# A minibinder for the acetylase RimI

The target is ribosomal protein S18 acetylase RimI from Bacteroidota, possibly a single domain: MIKKLQNKEITIADNIRSVFQDSYAVEAKLLNAKDFPPLKRSLESYSKSKNYFFGYLKNHELAGVIEINNESDFTHIQSLVVAPNFFRQGIARQLMEFVLHTYNSKPFMVETGAANAPAIALYLKFGFKEVKQWNTESGIRKVRLNRIIR

The starting binder has 93 residues: QSLFDDSKSFLEFLKEFKAYLLELAKLQAAQDAEEKGKKKKKKLKKFSLEPIFFAFQSFLRRQGRRREVREIFQEVAANGDFKEFLAKNFGSQ

Modelled complex:
Amino acid sequence: MIKKLQNKEITIADNIRSVFQDSYAVEAKLLNAKDFPPLKRSLESYSKSKNYFFGYLKNHELAGVIEINNESDFTHIQSLVVAPNFFRQGIARQLMEFVLHTYNSKPFMVETGAANAPAIALYLKFGFKEVKQWNTESGIRKVRLNRIIR
Amino acid sequence: QSLFDDSKSFLEFLKEFKAYLLELAKLQAAQDAEEKGKKKKKKLKKFSLEPIFFAFQSFLRRQGRRREVREIFQEVAANGDFKEFLAKNFGSQ
């Protein structure tokens, strides 16, 4: 079951953060990142965010989250995370399907680590295409992918 | 059988979870006061049982415990001391 999360409620924001922390810890290892900015995001950054958070609930537990910023010319997938103990259950795919169906008036944009092959493969499968790569100050190479409206 | 080794371990777990809930309530009250632009207004946020479960899942995740979350919560939520804590500090409305 996918639902919009009321992230201004601290109990919900703290659970969102815990899923992000677990998921990004795995990604940091995949990227061999010693300084991984997503792991430094404060609780208040979730609870005061104006972004939309959609959660996948399995047996009433929060198993995955997709974070959307829709204020620019793009619908920006700010984050897509799945708790590691819920991996390989199609949760990331279902969250992607949900937002692509819900936000259909603007092209999509996402950025991820260039070495994050699983994430890149997922976005390519949904019709995203790579548009550029760059090196960040933290030493992580990033890639931007866009999905145009047909 | 209990999902804890002994009753002392369960009581320590409850003590820690109660403290965690009070911390979240204080953060909620501070955020609510800030959004309204009010000066030095502090008010503890009341929790219903559903947000308590969300907080419980994150609390267990930080303990490295990701299995049987619902079963452990049922044991906590049925505990008389925990029910009294919720009524005293958060109200059940």
């Amino acid at each position: 079951m996918i639902k919009k999360l009321q992230n201004k409620e601290i109990t919900i924001a703290d659970n969102i953060r815990s899923v992000f922390q677990d998921s990004y810890a795995v990604e940091a290892k995949l990227l061999n990142a010693k300084d991984f900015p997503p792991l430094k995001r404060s609780l208040e950054s979730y609870s005061k965010s104006k972004n939309y958070f959609f959660g996948y609930l399995k047996n009433h537990e929060l198993a995955g989250v997709i974070e959307i910023n829709n204020e620019s010319d793009f619908t920006h997938i700010q984050s897509l995370v799945v708790a590691p103990n819920f991996f390989r259950q199609g949760i990331a795919r279902q969250l992607m399907e949900f937002v692509l169906h819900t936000y259909n008036s603007k092209p999509f944009m996402v950025e991820t680590g260039a070495a994050n092959a699983p994430a890149i493969a997922l976005y390519l499968k949904f019709g995203f295409k790579e548009v550029k790569q760059w090196n960040t100050e933290s030493g992580i190479r990033k890639v931007r992918l866009n999905r145009i409206i047909r | 059988q209990s999902l804890f080794d002994d009753s002392k371990s369960f009581l320590e777990f409850l003590k820690e979870f109660k403290a965690y809930l009070l911390e979240l309530a204080k953060l909620q009250a501070a955020q609510d006061a800030e959004e309204k632009g009010k000066k030095k207004k502090k008010k503890l946020k009341k929790f219903s049982l559903e947000p308590i479960f969300f907080a419980f899942q994150s609390f267990l995740r930080r303990q490295g415990r990701r299995r049987e979350v619902r079963e452990i919560f049922q044991e906590v939520a049925a505990n008389g001391d925990f029910k009294e804590f919720l009524a005293k500090n958060f109200g059940s409305q």

Binder helix 1 lies along target I10, T11 and D14 and reaches S47 and K48. Helix 2 follows the target helix from T11 to D22 and also meets the target's H60–L62 segment, beside which helix 3 sits.

All structures and outcomes here come from computation, not from measured binding. Each variant is compared with the parent sequence, the best design so far, which stays in place unless a replacement is stated.

## Y20L/L27M/S58F

Binder Y20 hydrogen-bonds to target D14, L27 rests on target I10, and S58 lies against target N15. The variant scores far below the parent sequence and has no reliable binding pose. Losing the tyrosine hydroxyl or crowding N15 with a ring could be responsible, but the mutations are not separated.

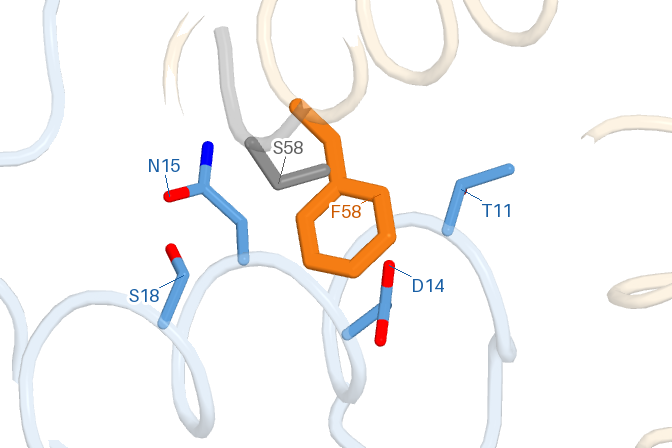
S58F laid onto the parent's pose near target T11, D14, N15 and S18, with the old side chain gray, the new one orange and target residues blue. Here and below, any dashes link polar atoms that lie close in one sampled model; the text counts only contacts that most of the models share.

## F54Y

In helix 2, F54 packs against target I12 and L57 and makes a backbone hydrogen bond with target N15. Adding a hydroxyl is predicted to be harmless. Tyrosine keeps I12 and the backbone bond while trading L57 for packing on N15, so either ring seems to fit.

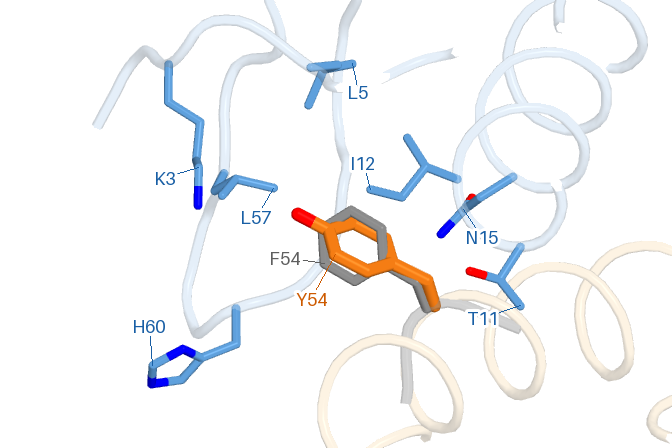
F54Y among target I12, N15, L57 and their neighbors.

## Q28E/Q57N/S58H

Binder Q28 hydrogen-bonds to the backbone of target K8 and I10. Q57 bonds to target N15 and the L62 backbone, and S58 touches N15. Predicted binding is far weaker, with no dependable pose. Glutamate cannot donate hydrogen bonds as glutamine does, asparagine is shorter, and histidine is bulkier than serine; any of these might contribute.

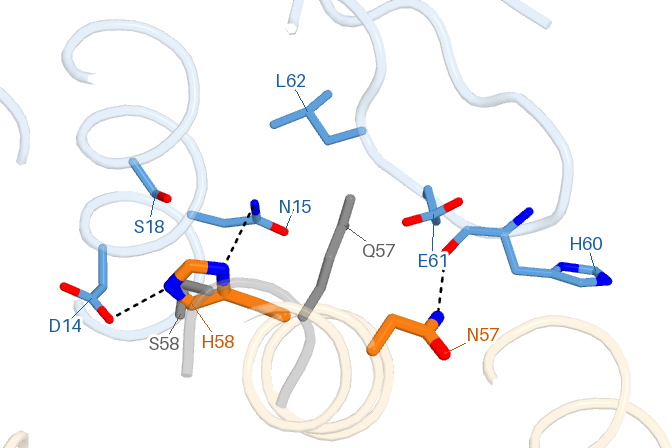
Q57N and S58H beside target N15, H60, E61 and L62.

## K41P/F54Y/N79S

The tyrosine substitution at the I12 contact now comes with changes at K41 and N79, binder loop residues without steady target contacts. This variant scores above the parent sequence and replaces it.

Y54 packs on target T11, I12 and N15. Binder R61 gains contact with target V19, and R62 with target S18 and Q21. Since F54Y alone was neutral, the loop mutations may help indirectly, although neither engages the target and their shares are unknown.

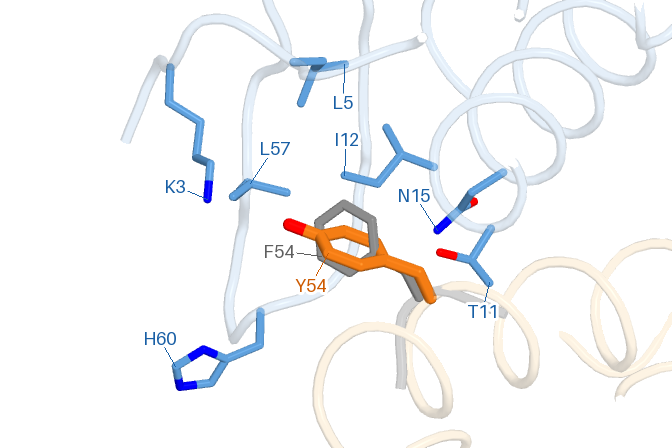
F54Y in the triple variant, near target T11, I12 and N15.

## E35P

E35, in helix 1, only grazes target K8. Proline here is predicted to be very harmful. It makes no steady contact, and several helix 2 interactions disappear, including Y54 with target T11 and Q57 with the target L62 backbone. Proline lacks the backbone NH that a helix needs, so it probably distorts the scaffold.

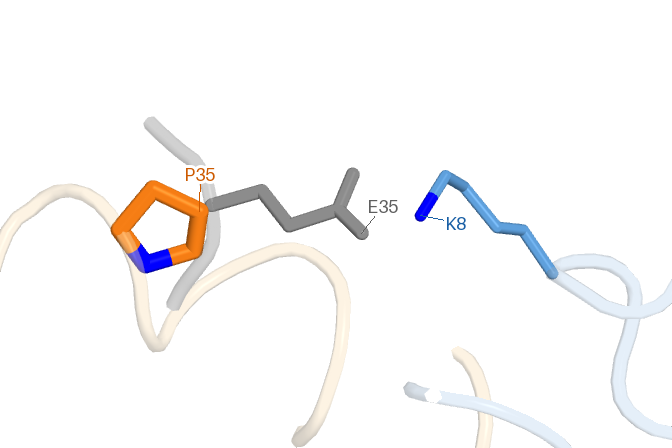
E35P next to target K8.

## Q74K

Q74, in helix 3, has no lasting contact with the target. Predicted binding is essentially unchanged with lysine. The new side chain also stays clear, which likely explains why the added charge is tolerated.

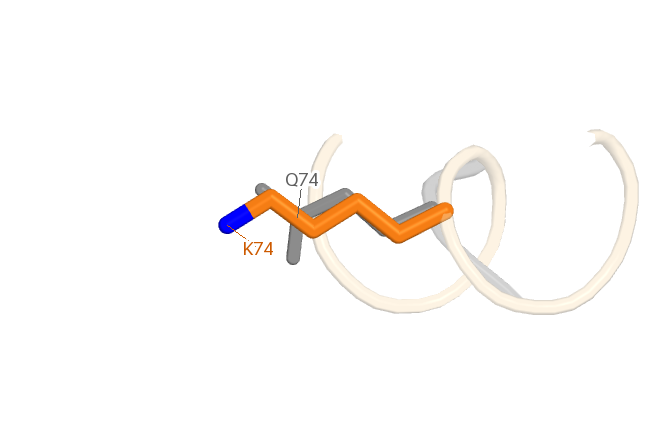
Q74K, with no target residue close enough to be drawn.

## R61L

From helix 2, R61 hydrogen-bonds to target N15, S18 and the L62 backbone, packs on V19, and forms a salt bridge with D22. The leucine variant scores below the parent sequence. It retains only packing on S18, and binder F53 and Y54 lose contacts too. A short hydrocarbon apparently cannot replace arginine's reach and multiple donors in this polar patch.

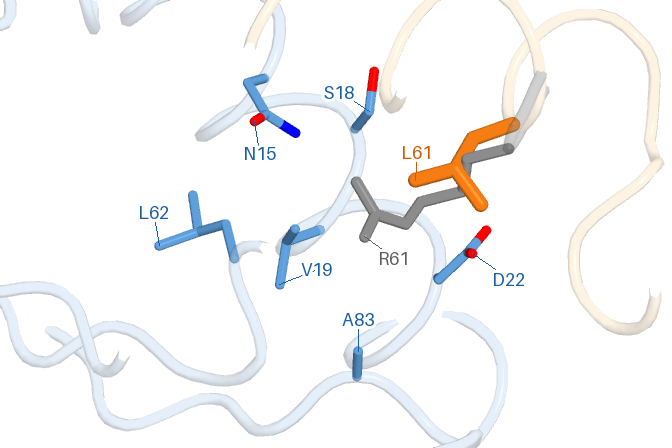
R61L facing target N15, S18, V19, D22 and L62.

## P51L

P51, near the start of helix 2, rests on target T11. Leucine is predicted to be helpful, and this variant becomes the parent sequence.

L51 packs on target E9 and I12 and makes a backbone hydrogen bond with T11. Binder K45 gains a salt bridge with target E9, while R61 loses its bridge with target D22. The longer side chain probably helps by covering surface that proline cannot reach.

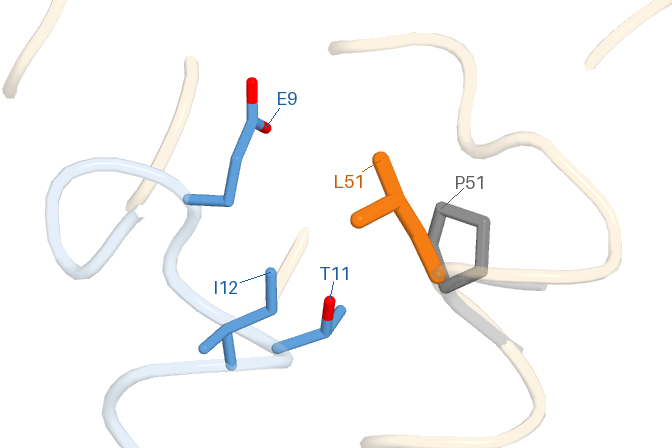
P51L beside target E9, T11 and I12.

## Q28L/Y54D/S58T

Binder Q28 bonds to the backbone of target K8 and I10, Y54 covers target T11, I12 and N15, and S58 adjoins N15. Predicted binding is much weaker, and no convincing pose emerges. Removing an amide, exchanging a ring for a charge, and adding a branched side chain are all plausible causes.

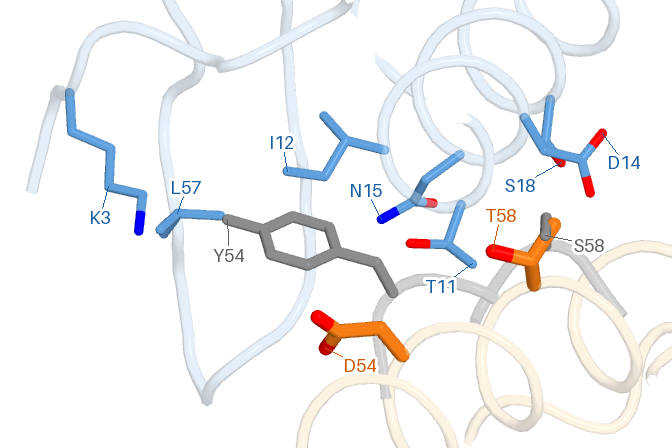
Y54D and S58T near target T11, I12, D14 and N15.

## Y54Q/S58H/R62N

These mutations run along helix 2, where Y54 covers target I12, S58 meets target N15, and R62 pairs with target D14 and bonds to Q21. The combination scores far below the parent sequence.

Q54 has no steady contact, and N62 bonds only to target S18. H58 makes new hydrogen bonds to target D14 and N15, which seemingly cannot offset the lost ring packing and salt bridge.

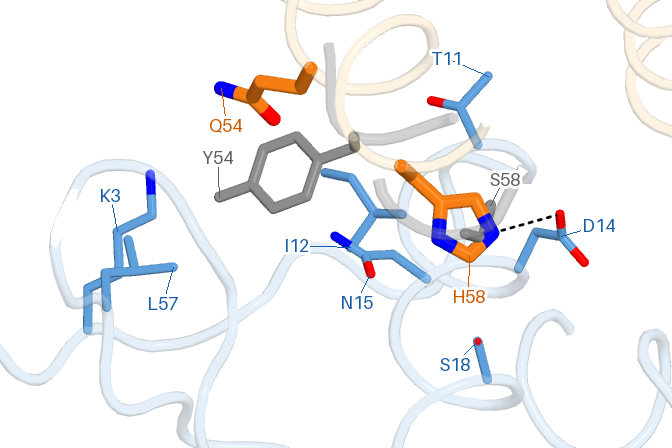
Y54Q and S58H near target I12, D14, N15 and S18.

## L27W/F53R/V69F

Binder L27 now just brushes target I10 and L43, F53 packs on target H60, and V69 on target E61. Together the mutations are predicted to be harmful. W27 reaches target E44 and F69 keeps E61, but R53 hardly meets H60, and binder R62 loses target S18 and Q21. The larger residues may shift the fit, though none can be singled out.

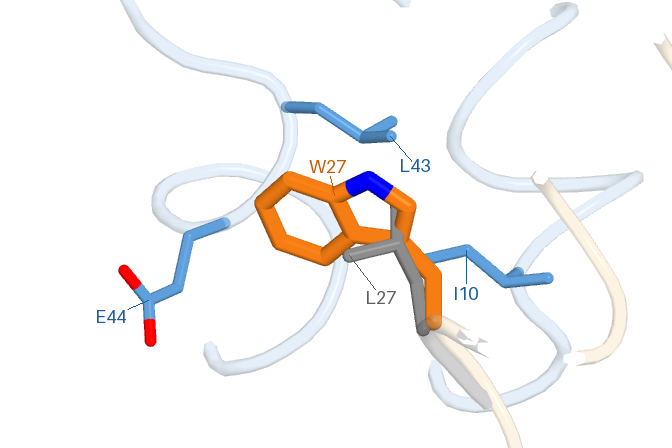
L27W near target I10, L43 and E44.

## R66Y/E68H/R70P

In the loop before helix 3, R66 pairs with target D22 and touches N85, while E68 makes no steady contact. R70, in that helix, bonds to target H60. The variant scores about level with the parent sequence.

Y66 keeps packing on N85, H68 stays clear, and P70 only skims target N59 and E61. The lost polar bonds may be dispensable, or offset by added helix 1 packing on target I10 and D14.

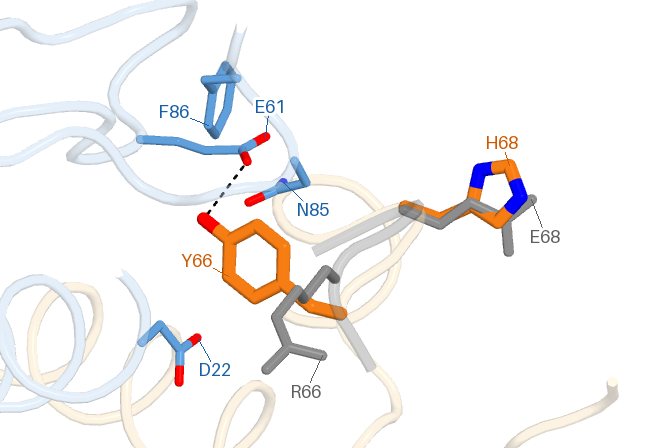
R66Y and E68H near target D22, E61, N85 and F86.

## L24D/Q31E/R61H

Binder L24 packs on target I10 and T11, Q31 bonds to target S47 and the K8 backbone, and R61 links target N15, S18 and L62. Predicted binding is far weaker, without a trustworthy pose. Aspartate puts charge against nonpolar I10, glutamate removes a donor, and histidine lacks arginine's reach, so the damage may be shared.

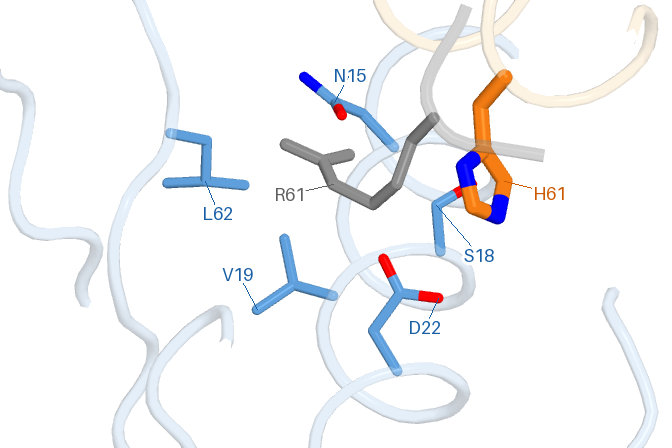
R61H near target N15, S18, D22 and L62.

## Q57T

Q57 extends from helix 2 to bond with target N15 and the backbone of target H60 and L62, also packing on E61. Threonine is predicted to be harmful. Only the N15 hydrogen bond survives, suggesting that glutamine's length and amide are needed to connect the two target segments.

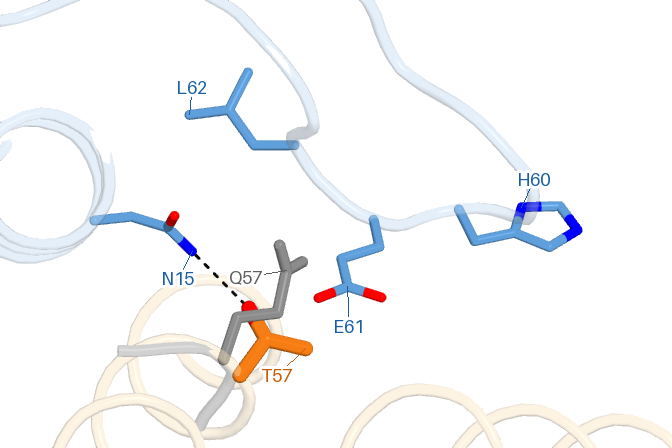
Q57T between target N15 and H60, E61 and L62.

## L51Y

L51 covers target E9 and I12 and has a backbone bond with T11. Tyrosine leaves predicted binding about the same. It packs on all three residues, although that bond and the bridge from binder K45 to target E9 are absent. Surface coverage may therefore matter more here than either polar interaction.

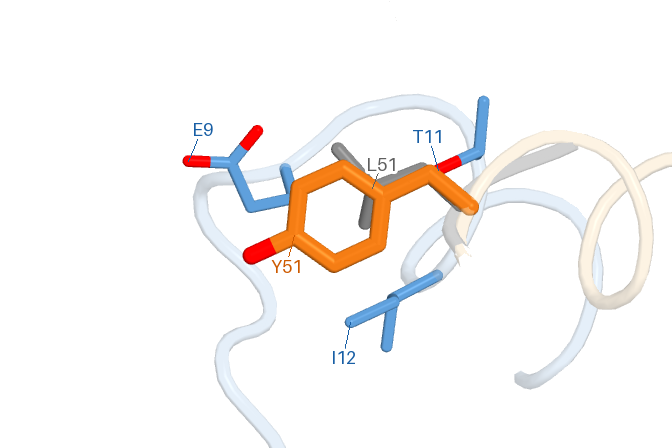
L51Y beside target E9, T11 and I12.

## F47L/F53Y/R61K

Binder loop residue F47 rests on target T11, F53 on target H60, and R61 spans target N15, S18, D22 and L62. The variant scores far below the parent sequence.

L47 loses steady contact, while Y53 keeps H60. K61 bonds to S18 and pairs with D22 but misses N15 and L62. Positive charge alone may be insufficient, though the lost F47 contact could also contribute.

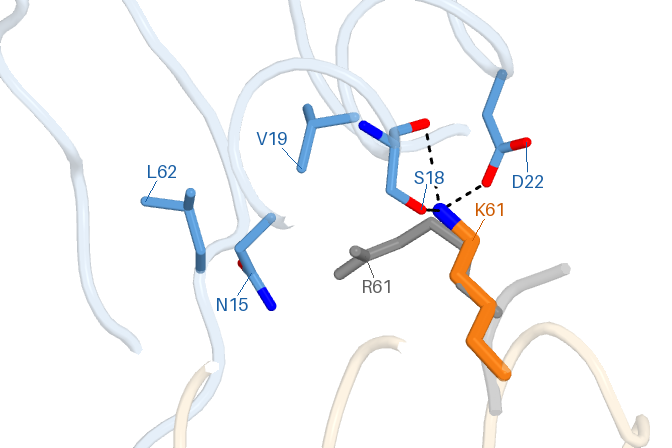
R61K near target N15, S18, D22 and L62.

## The final design

The best design carries K41P/P51L/F54Y/N79S, scores far above the starting binder, and has a confidently predicted interface: QSLFDDSKSFLEFLKEFKAYLLELAKLQAAQDAEEKGKKKPKKLKKFSLELIFYAFQSFLRRQGRRREVREIFQEVAASGDFKEFLAKNFGSQ

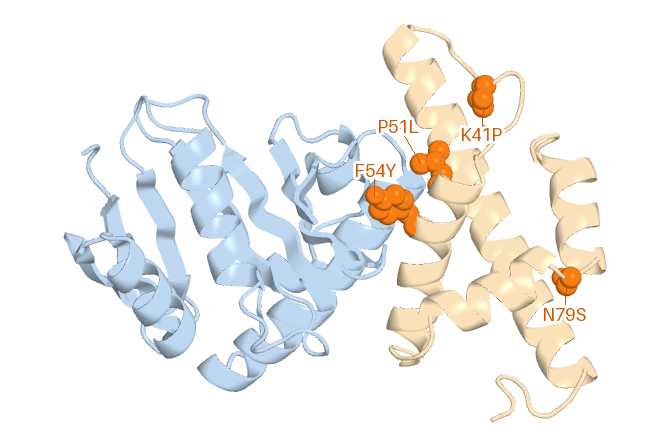
The final complex, with the target pale blue, the binder pale orange, and side chains that differ from the start as orange spheres.

## What the target wants

The predictions favor nonpolar coverage around target I12, with leucine or tyrosine at binder position 51 and an aromatic ring at 54. They also favor long hydrogen-bonding side chains, Q57 and R61, that tie target N15 to the L62 backbone. Single mutations give the clearest support for positions 51, 57 and 61.

Combined mutations suggest, less firmly, keeping binder Y20 and R62 for target D14, L24 for target I10, the amides of Q28 and Q31 for the target backbone, and a small serine at 58.

The modelled results argue against shortening 57 or 61, replacing the ring at 54 with aspartate or glutamine, and placing proline at 35 in helix 1. The changes tried at binder positions 66, 68, 70 and 74 appear tolerated.